The starting design was a nanobody that sat with all three CDR loops against lysozyme 2 of the oyster Crassostrea virginica.

Target: SISDQCLRCICEVESGCRAIGCHWDVYSNSCGYFQIKQGYWTDCGSPGHSMESCADNYNCASGCVRSYMDHYIKYNGCADTCESYARMHNGGPNGCKSSHHHATDNYWRLVQAKGCS

Starting nanobody: EVQLVESGGGVVQPGGSLRLSCAASGFTLSYFSMYWYRQAAGIERELIAYINLFGKTYYVDSVKGRFTISRDNSENTMYLQMNSLRAEDTGLYYCARPNLDGPKYTGLDPNYFHWGQGTLVTVSS

Predicted complex (target, then binder):
């Protein structure tokens, strides 16, 4: 499972760990503490009243991130590490696979800079 | 080799019903959120409904109460039951599965989905 410490690092990279609302990014809105998109929210069970309100509520958003990570870590075969989870957050469910590291390396470095390893 | 094959389209009068099928191969359908889109002539594909990993469904307002998603995991098939059909429902209907390789697991951008070929629904008197 993704650790609380790893969630904090991702949260810090995405929003400074604040409820920052929605911002247009890569062809759609990214919202809240973890800057999640509609498809991500759908995959974590569509919790709360809306993606926007869930994303701006830390408990809802972090629960969504955990659910997404728990689901896809079993599917993708990646190691249960913060590196894997950070890469999955940035590059999608397969983002942690070695074939996809080129697309997620910069993001992982940002997460590491927040004190995670 | 992710494949999605839609079927069940046809010509129907206003007020009629159709049941569309989306047969999946190359993956276990229940492991993913699944989506229905439609495309009328001359416009972009539009989302009409989805079913998430936990069976929770969403419908756009124009179809809510008339259309129902279901799935049969033993058949690896998703369905769209369409009742009370209207002329505005005419279009090519697609099922879709998210691509797992997109940045920040993109929103509903069609460029980041696996698509079927579509099945044509024509509602005319």

With each chain numbered sequentially rather than by an antibody scheme, CDR1 met the target's helical residues Asp43, His71 and Tyr75, while CDR2 followed its Thr42 to Ser46 stretch. CDR3 spread from target Tyr27 to the loop bearing Pro93 and Asn94. All structures and binding outcomes here were computed, and none was measured. Each variant was compared with the parent sequence, the best design up to that point.

## D101N, G102L and T106D

In CDR3, Asp101 hydrogen-bonded to target Asn94 and His100, while Gly102 grazed target Gly91 and Gly92, and Thr106 grazed Lys37. In this variant, predicted recognition was about equal to the parent's, and the parent was kept. Asn101 preserved both bonds, suggesting that they needed no charge, and Asp106 added one to target Ser28.

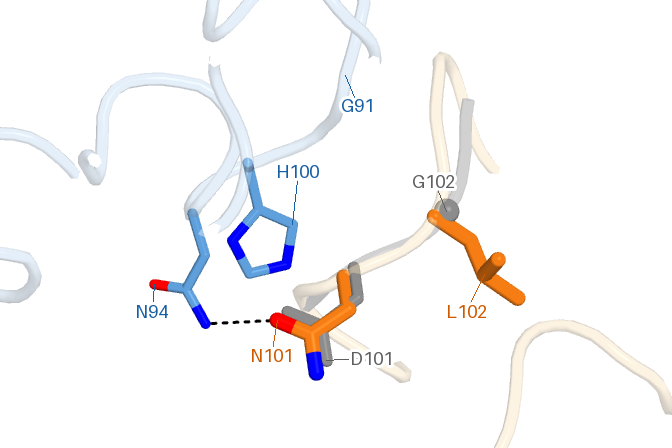
D101N and G102L near target Gly91, Asn94 and His100, with old side chains gray, new ones orange and target residues blue. Here and below, any dashes link polar atoms that lie close in one sampled model; the text follows the consensus of the predictions, so the two can differ.

## Y35Q, F54Y and P103Q

Phe54 rested on target Cys44 and Gly45. Tyr35 lightly touched target Gly39 and Thr42, as Pro103 did Asn90 and Gly91. The variant was predicted to bind far more loosely than the parent. No reliable pose emerged, and the loss could not be assigned to any one mutation.

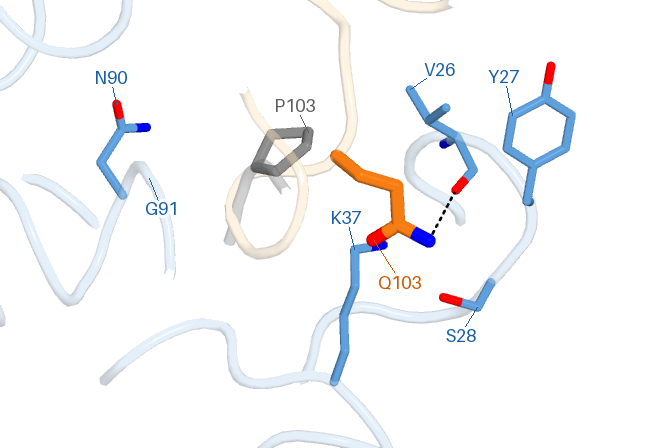
P103Q with target Tyr27, Lys37, Asn90 and Gly91.

## N52H

Asn52 in CDR2 lay against target Thr42 and Gly45, hydrogen-bonding to Ser46 and the Gly45 backbone. Predicted binding with N52H worsened greatly. The complex could not be modelled with confidence, but an imidazole ring was probably too bulky to reproduce the small amide's bonding geometry.

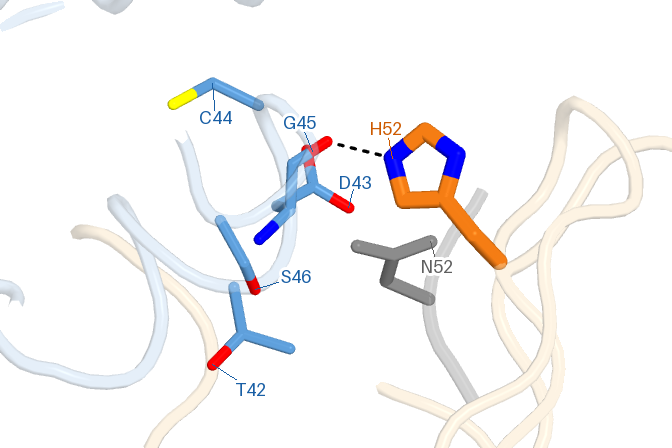
N52H beside the target stretch from Thr42 to Ser46.

## K56Q

Lys56 in CDR2 leaned on target Ser46 and bonded to its backbone. In the K56Q variant, modelled recognition roughly matched that of the parent, which was retained. Gln56 only brushed target Gly45, and binder Asn52 lost its hydrogen bonds. Binder Tyr105 gained packing on target Tyr72, but the contacts did not clearly explain the tolerance.

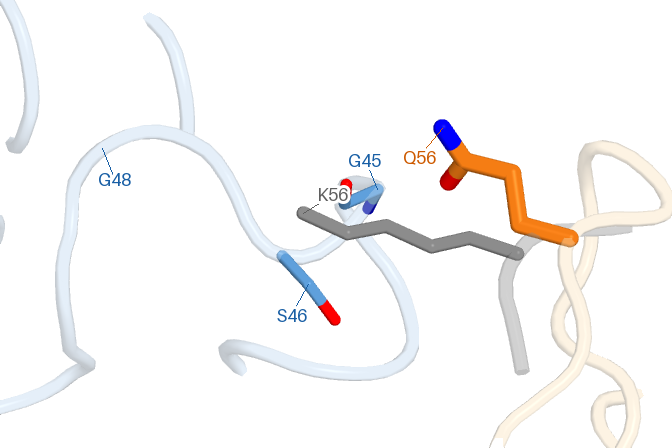
K56Q near target Gly45, Ser46 and Gly48.

## Y31A, L53R and K104S

Tyr31 packed against target Tyr75, and Leu53 against target Asp43 and His71. Lys104 formed salt bridges with target Glu14 and Asp25. This combination was expected to bind slightly more loosely than the parent. The Tyr75 packing and the lysine's bridges disappeared, while Arg53 paired with target Asp43 and bonded to Ser67 and His71, perhaps in partial compensation.

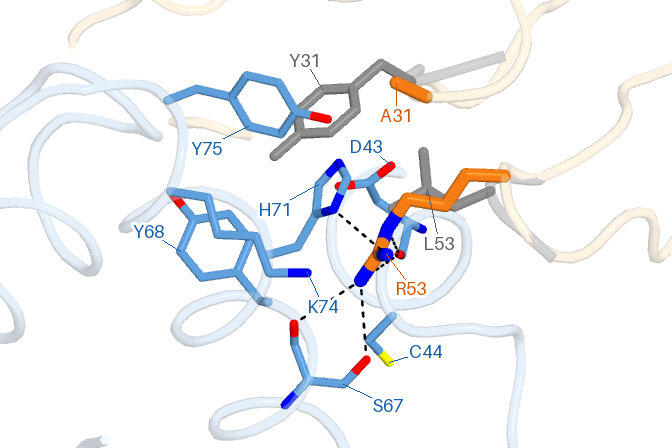
L53R and Y31A with target Asp43, Ser67, His71 and Tyr75.

## Y31H, S33R and L53N

Ser33 in CDR1 hydrogen-bonded to target Asp43, while Tyr31 and Leu53 between them covered target Asp43, His71 and Tyr75. Computed binding with these mutations worsened sharply, leaving no trustworthy pose. Arginine may have crowded a site suited to serine, although its effect was not isolated.

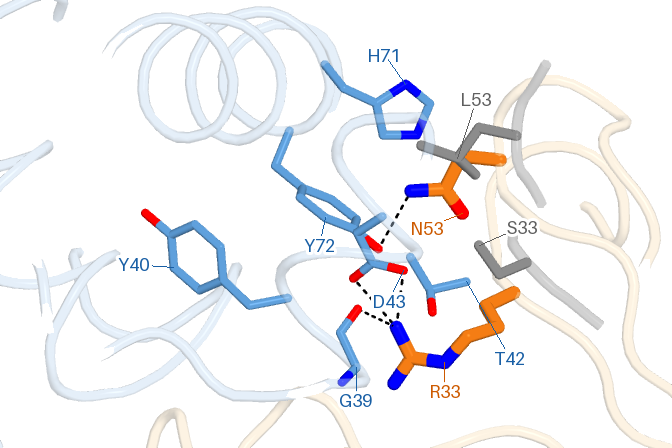
L53N and S33R near target Thr42, Asp43, His71 and Tyr72.

## L100T

Leu100 in CDR3 nestled among target Tyr72, Tyr75 and Pro93, its backbone bonded to that of Asn94. In the L100T variant, predicted recognition was far poorer than in the parent, and placement was uncertain. The shorter, more polar threonine probably could not fill this hydrophobic patch.

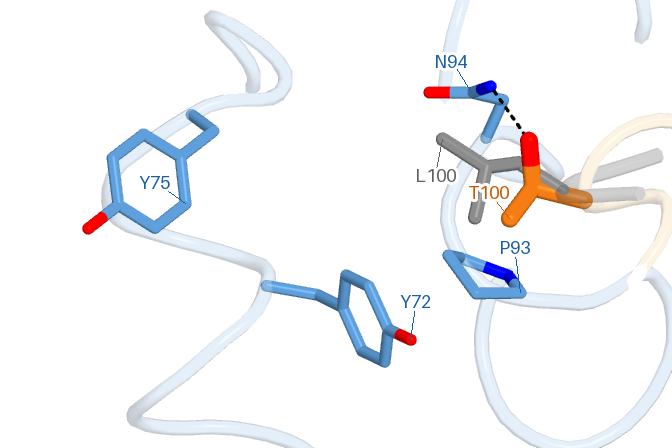
L100T among target Tyr72, Tyr75, Pro93 and Asn94.

## Y31S, D109F and Y112F

Tyr31 lay on target Tyr75, and both Asp109 and Tyr112 in CDR3 lay on target Tyr27. The prediction was for much looser binding than the parent's. Ser31 hydrogen-bonded to Tyr75 and Phe109 stayed on Tyr27, but Phe112 only skimmed target Pro93. Binder Leu53, Phe54 and Leu100 each lost some packing, suggesting a disturbance spread across the interface.

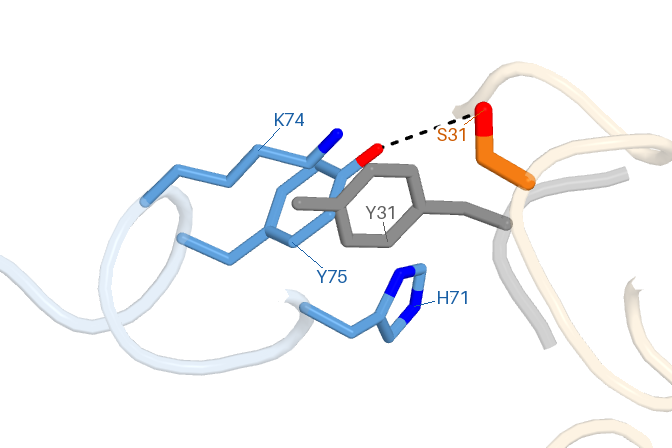
Y31S beside target His71, Lys74 and Tyr75.

## Y35L, L100N and T106L

Leu100 occupied the target's Tyr72, Tyr75 and Pro93 patch, whereas Tyr35 and Thr106 made only glancing contacts. Modelled binding with this set fell steeply, and no dependable pose was found. Loss of the leucine was a plausible cause, since a polar replacement there had already been costly on its own.

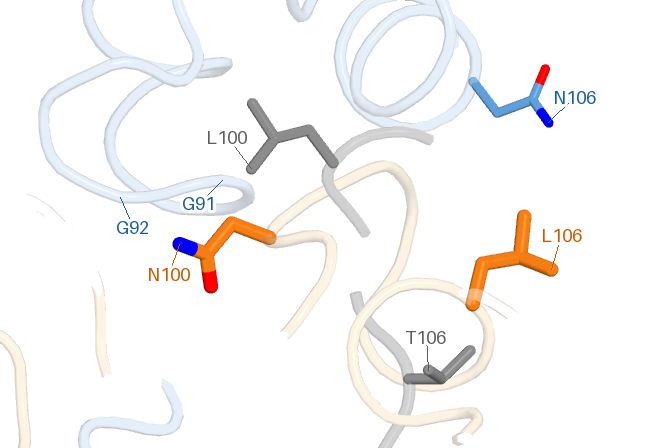
L100N and T106L with target Gly91, Gly92 and Asn106, the old binder laid onto the new pose.

## L53F

Leu53 in CDR2 spanned target Asp43 and His71. In the L53F variant, predicted recognition was slightly improved, and it became the parent sequence. Phe53 kept the same partners, while binder Tyr50 gained a hydrogen bond to target Ser46 and Asn52 gained one to the target's Thr42 backbone. The broad aromatic face may have seated the loop more snugly.

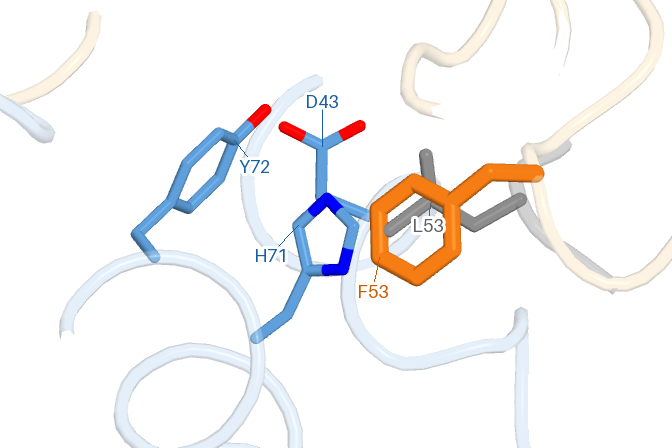
L53F against target Asp43, His71 and Tyr72.

## K104A

In the new parent, Lys104 paired with target Glu14 and lay along Lys37. K104A was expected to bind slightly more loosely. Ala104 scarcely reached target Asn90 and Gly91, and binder Leu100 lost its backbone bond to target Asn94. New hydrogen bonds elsewhere in CDR3 may have softened the loss of the salt bridge.

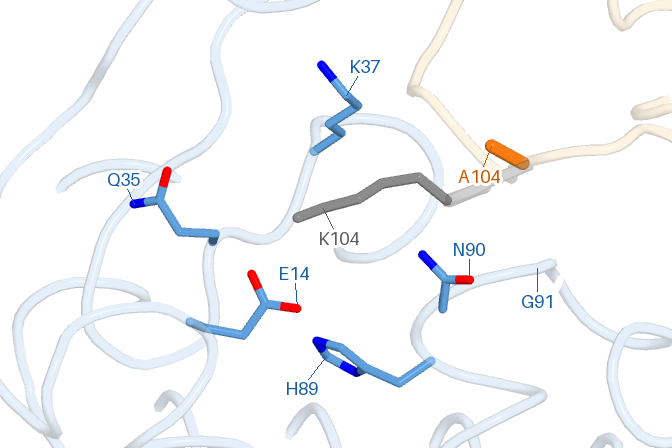
K104A with target Glu14, Lys37, Asn90 and Gly91.

## Y31L, G102A and D109R

Tyr31 contacted target His71 and Tyr75, Gly102 shared a backbone hydrogen bond with target Gly92, and Asp109 rested on target Tyr27. Predicted binding with these mutations worsened. Leu31 and Arg109 kept their predecessors' partners, but Ala102 lacked the backbone bond, and binder Lys104 exchanged target Glu14 for Asp25. These shifts did not single out a cause.

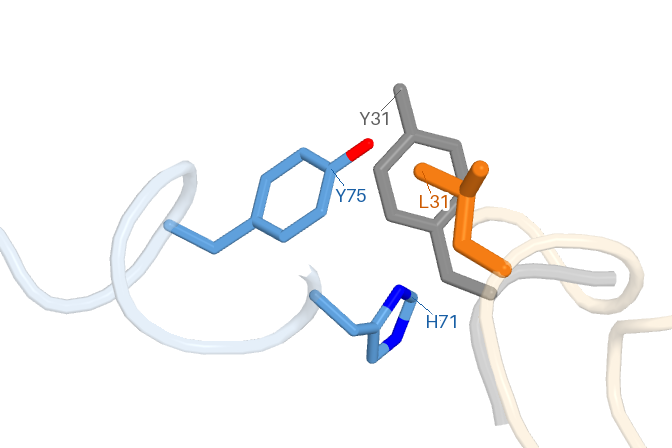
Y31L beside target His71 and Tyr75.

## F54K, G102A and K104A

Phe54 covered target Cys44 and Gly45, Gly102 bonded to target Gly92, and Lys104 bridged to target Glu14. Computed recognition was slightly better than the parent's, and all three mutations were carried forward. Lys54 still lay on Gly45, Ala102 made only light contact, and Ala104 now packed against target Tyr40 and His89. Because K104A alone had been slightly unfavorable, the gain presumably depended on one or both of its companions.

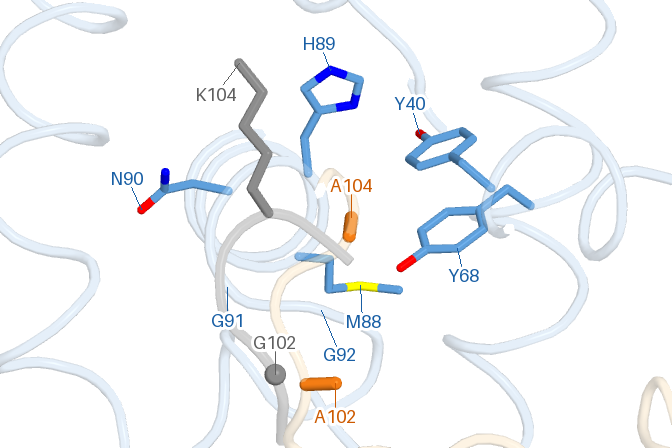
K104A and G102A near target Tyr40, His89, Gly91 and Gly92.

## Y31L, D109R and P110L

Tyr31 now leaned on target His71, Asp109 just reached target Tyr27, and Pro110 had no lasting target contact. This variant was predicted to be a far looser binder than the parent. Without a credible pose, the reason remained open, though reversing a charge and removing the adjacent proline could have reshaped CDR3.

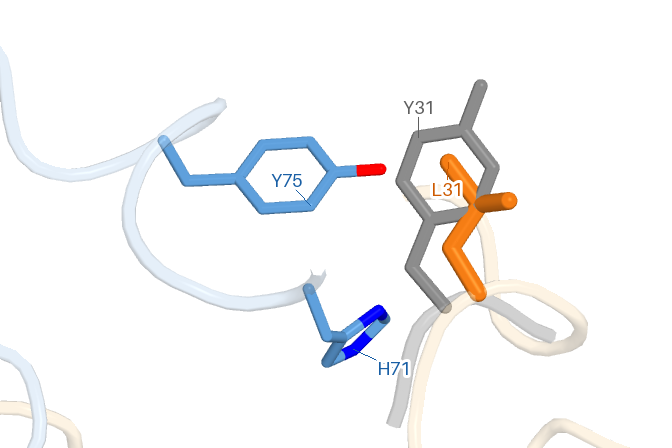
Y31L with target His71 and Tyr75.

## D109R

Asp109, at the fringe of target Tyr27, was next mutated alone. Modelled binding with D109R worsened. Arg109 packed against Tyr27, but binder Asp101 lost its hydrogen bond to target His100. Every variant with arginine or phenylalanine here had fared worse, suggesting that the loop preferred a small or acidic residue despite its modest contact.

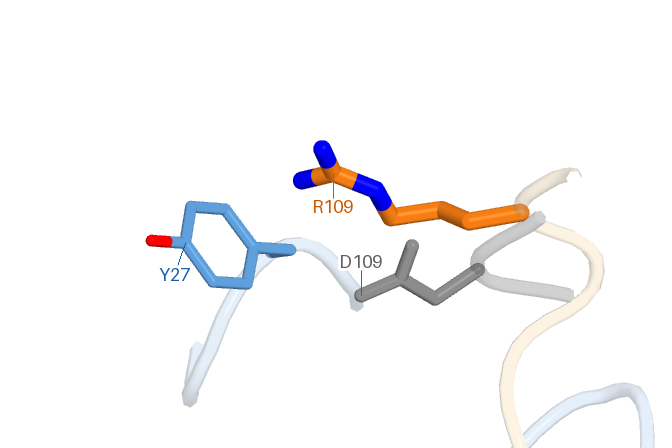
D109R beside target Tyr27.

## Y31I, F53R and P98L

Tyr31 and Phe53 both touched target His71, and Phe53 also covered target Asp43 and Cys44. Pro98 in CDR3 grazed Asp43. Predicted recognition was about level with the parent's, so the mutations were not kept. Ile31 reached target Tyr75, and Leu98 brushed target Pro93. Arg53 hydrogen-bonded to target Asp43, Ser67 and His71, possibly making up for the missing ring.

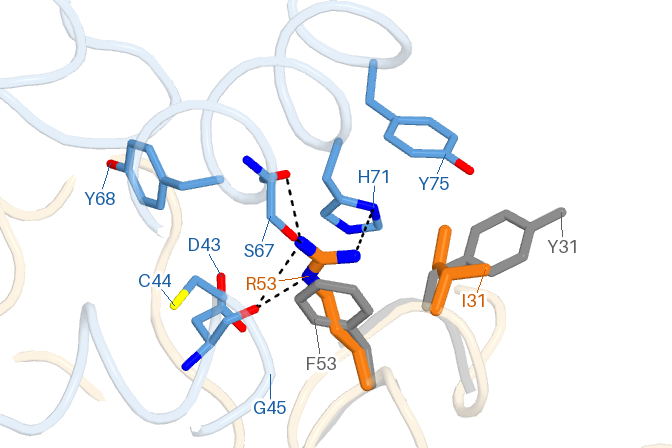
F53R and Y31I with target Asp43, Ser67, His71 and Tyr75.

## Y31L, P98R and P110L

Tyr31 rested on target His71, Pro98 lay at the edge of target Asp43, and Pro110 lacked a steady partner. The variant was predicted to bind more tightly and became the parent sequence. Leu31 packed against target Tyr75, Arg98 only skimmed target Gly39 and Asp43, and Leu110 made no lasting contact. Elsewhere, binder Tyr50, Pro103 and Ala104 gained contacts with target Ser46, Gly91 and Asn90, respectively.

Y31L and P110L had fared very poorly alongside D109R, so their company evidently mattered. A positive charge near Asp43 may have helped, but no salt bridge appeared and P98R was never tested alone.

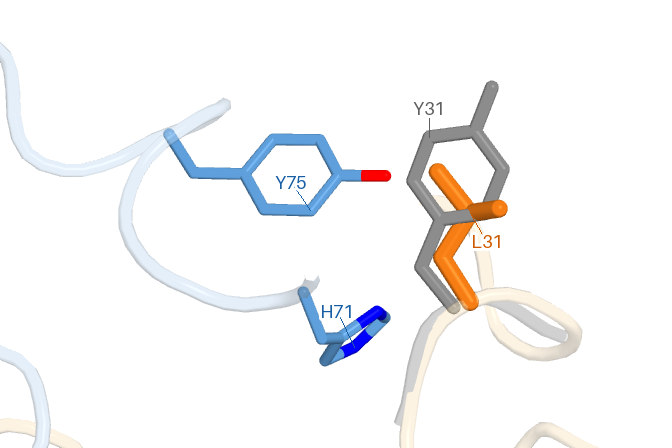
Y31L near target His71 and Tyr75.

## N52S, P103S and A104V

Asn52 hydrogen-bonded to target Thr42, Gly45 and Ser46. Pro103 sat on target Gly91, and Ala104 shared a backbone bond with target Asn90. Predicted binding with these mutations worsened greatly. Ser52 lost the asparagine's network, although Ser103 bonded to Asn90, Val104 met target Lys37, and binder Arg98 formed a salt bridge with target Asp43. Together with N52H, this suggested a need for asparagine's particular reach and shape.

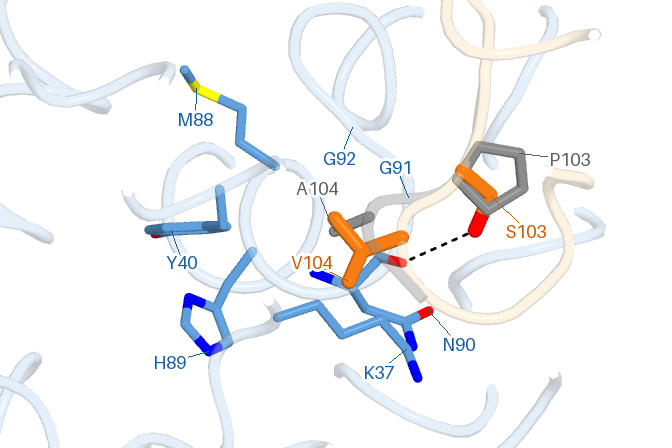
A104V and P103S with target Lys37, Tyr40, Asn90 and Gly91.

## What the predictions favored

The best design was the Y31L, P98R and P110L variant, which also inherited L53F, F54K, G102A and K104A. Its interface was modelled with confidence, and its predicted binding was far better than that of the start.

Final nanobody: EVQLVESGGGVVQPGGSLRLSCAASGFTLSLFSMYWYRQAAGIERELIAYINFKGKTYYVDSVKGRFTISRDNSENTMYLQMNSLRAEDTGLYYCARRNLDAPAYTGLDLNYFHWGQGTLVTVSS

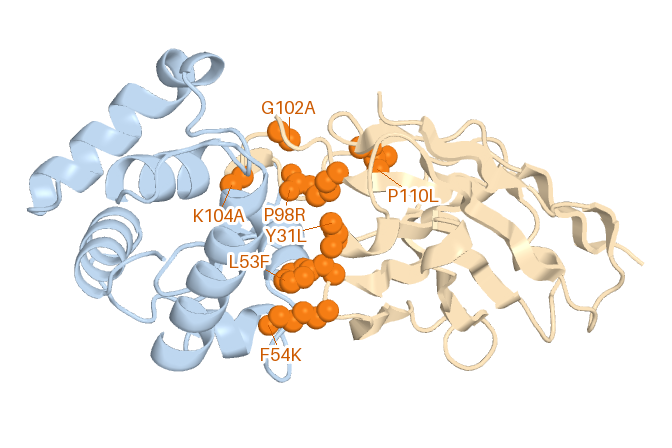
The final complex, with the target pale blue, the binder pale orange and side chains that differ from the start as orange spheres.

The predictions favored a binder that combined a precise polar fit with a hydrophobic anchor: Asn52 bonded along the target's Thr42 to Ser46 stretch, and Leu100 lay against target Tyr72 and Pro93. Phenylalanine at binder position 53 was slightly preferred to leucine over target Asp43 and His71. In support, Leu31 covered target Tyr75, the small hydroxyl of Ser33 bonded to target Asp43, and Tyr50 bonded to target Ser46. Binder Tyr105 was never varied and its modelled partners shifted, so its importance remained untested.

There was more latitude at binder position 56, which accepted glutamine, and, in combination with other mutations, at 54, 101, 102 and 104. The changes to avoid were a larger or smaller residue at 52, a short polar one at 100, a bulky replacement for Asp109 and, less certainly, arginine at 33.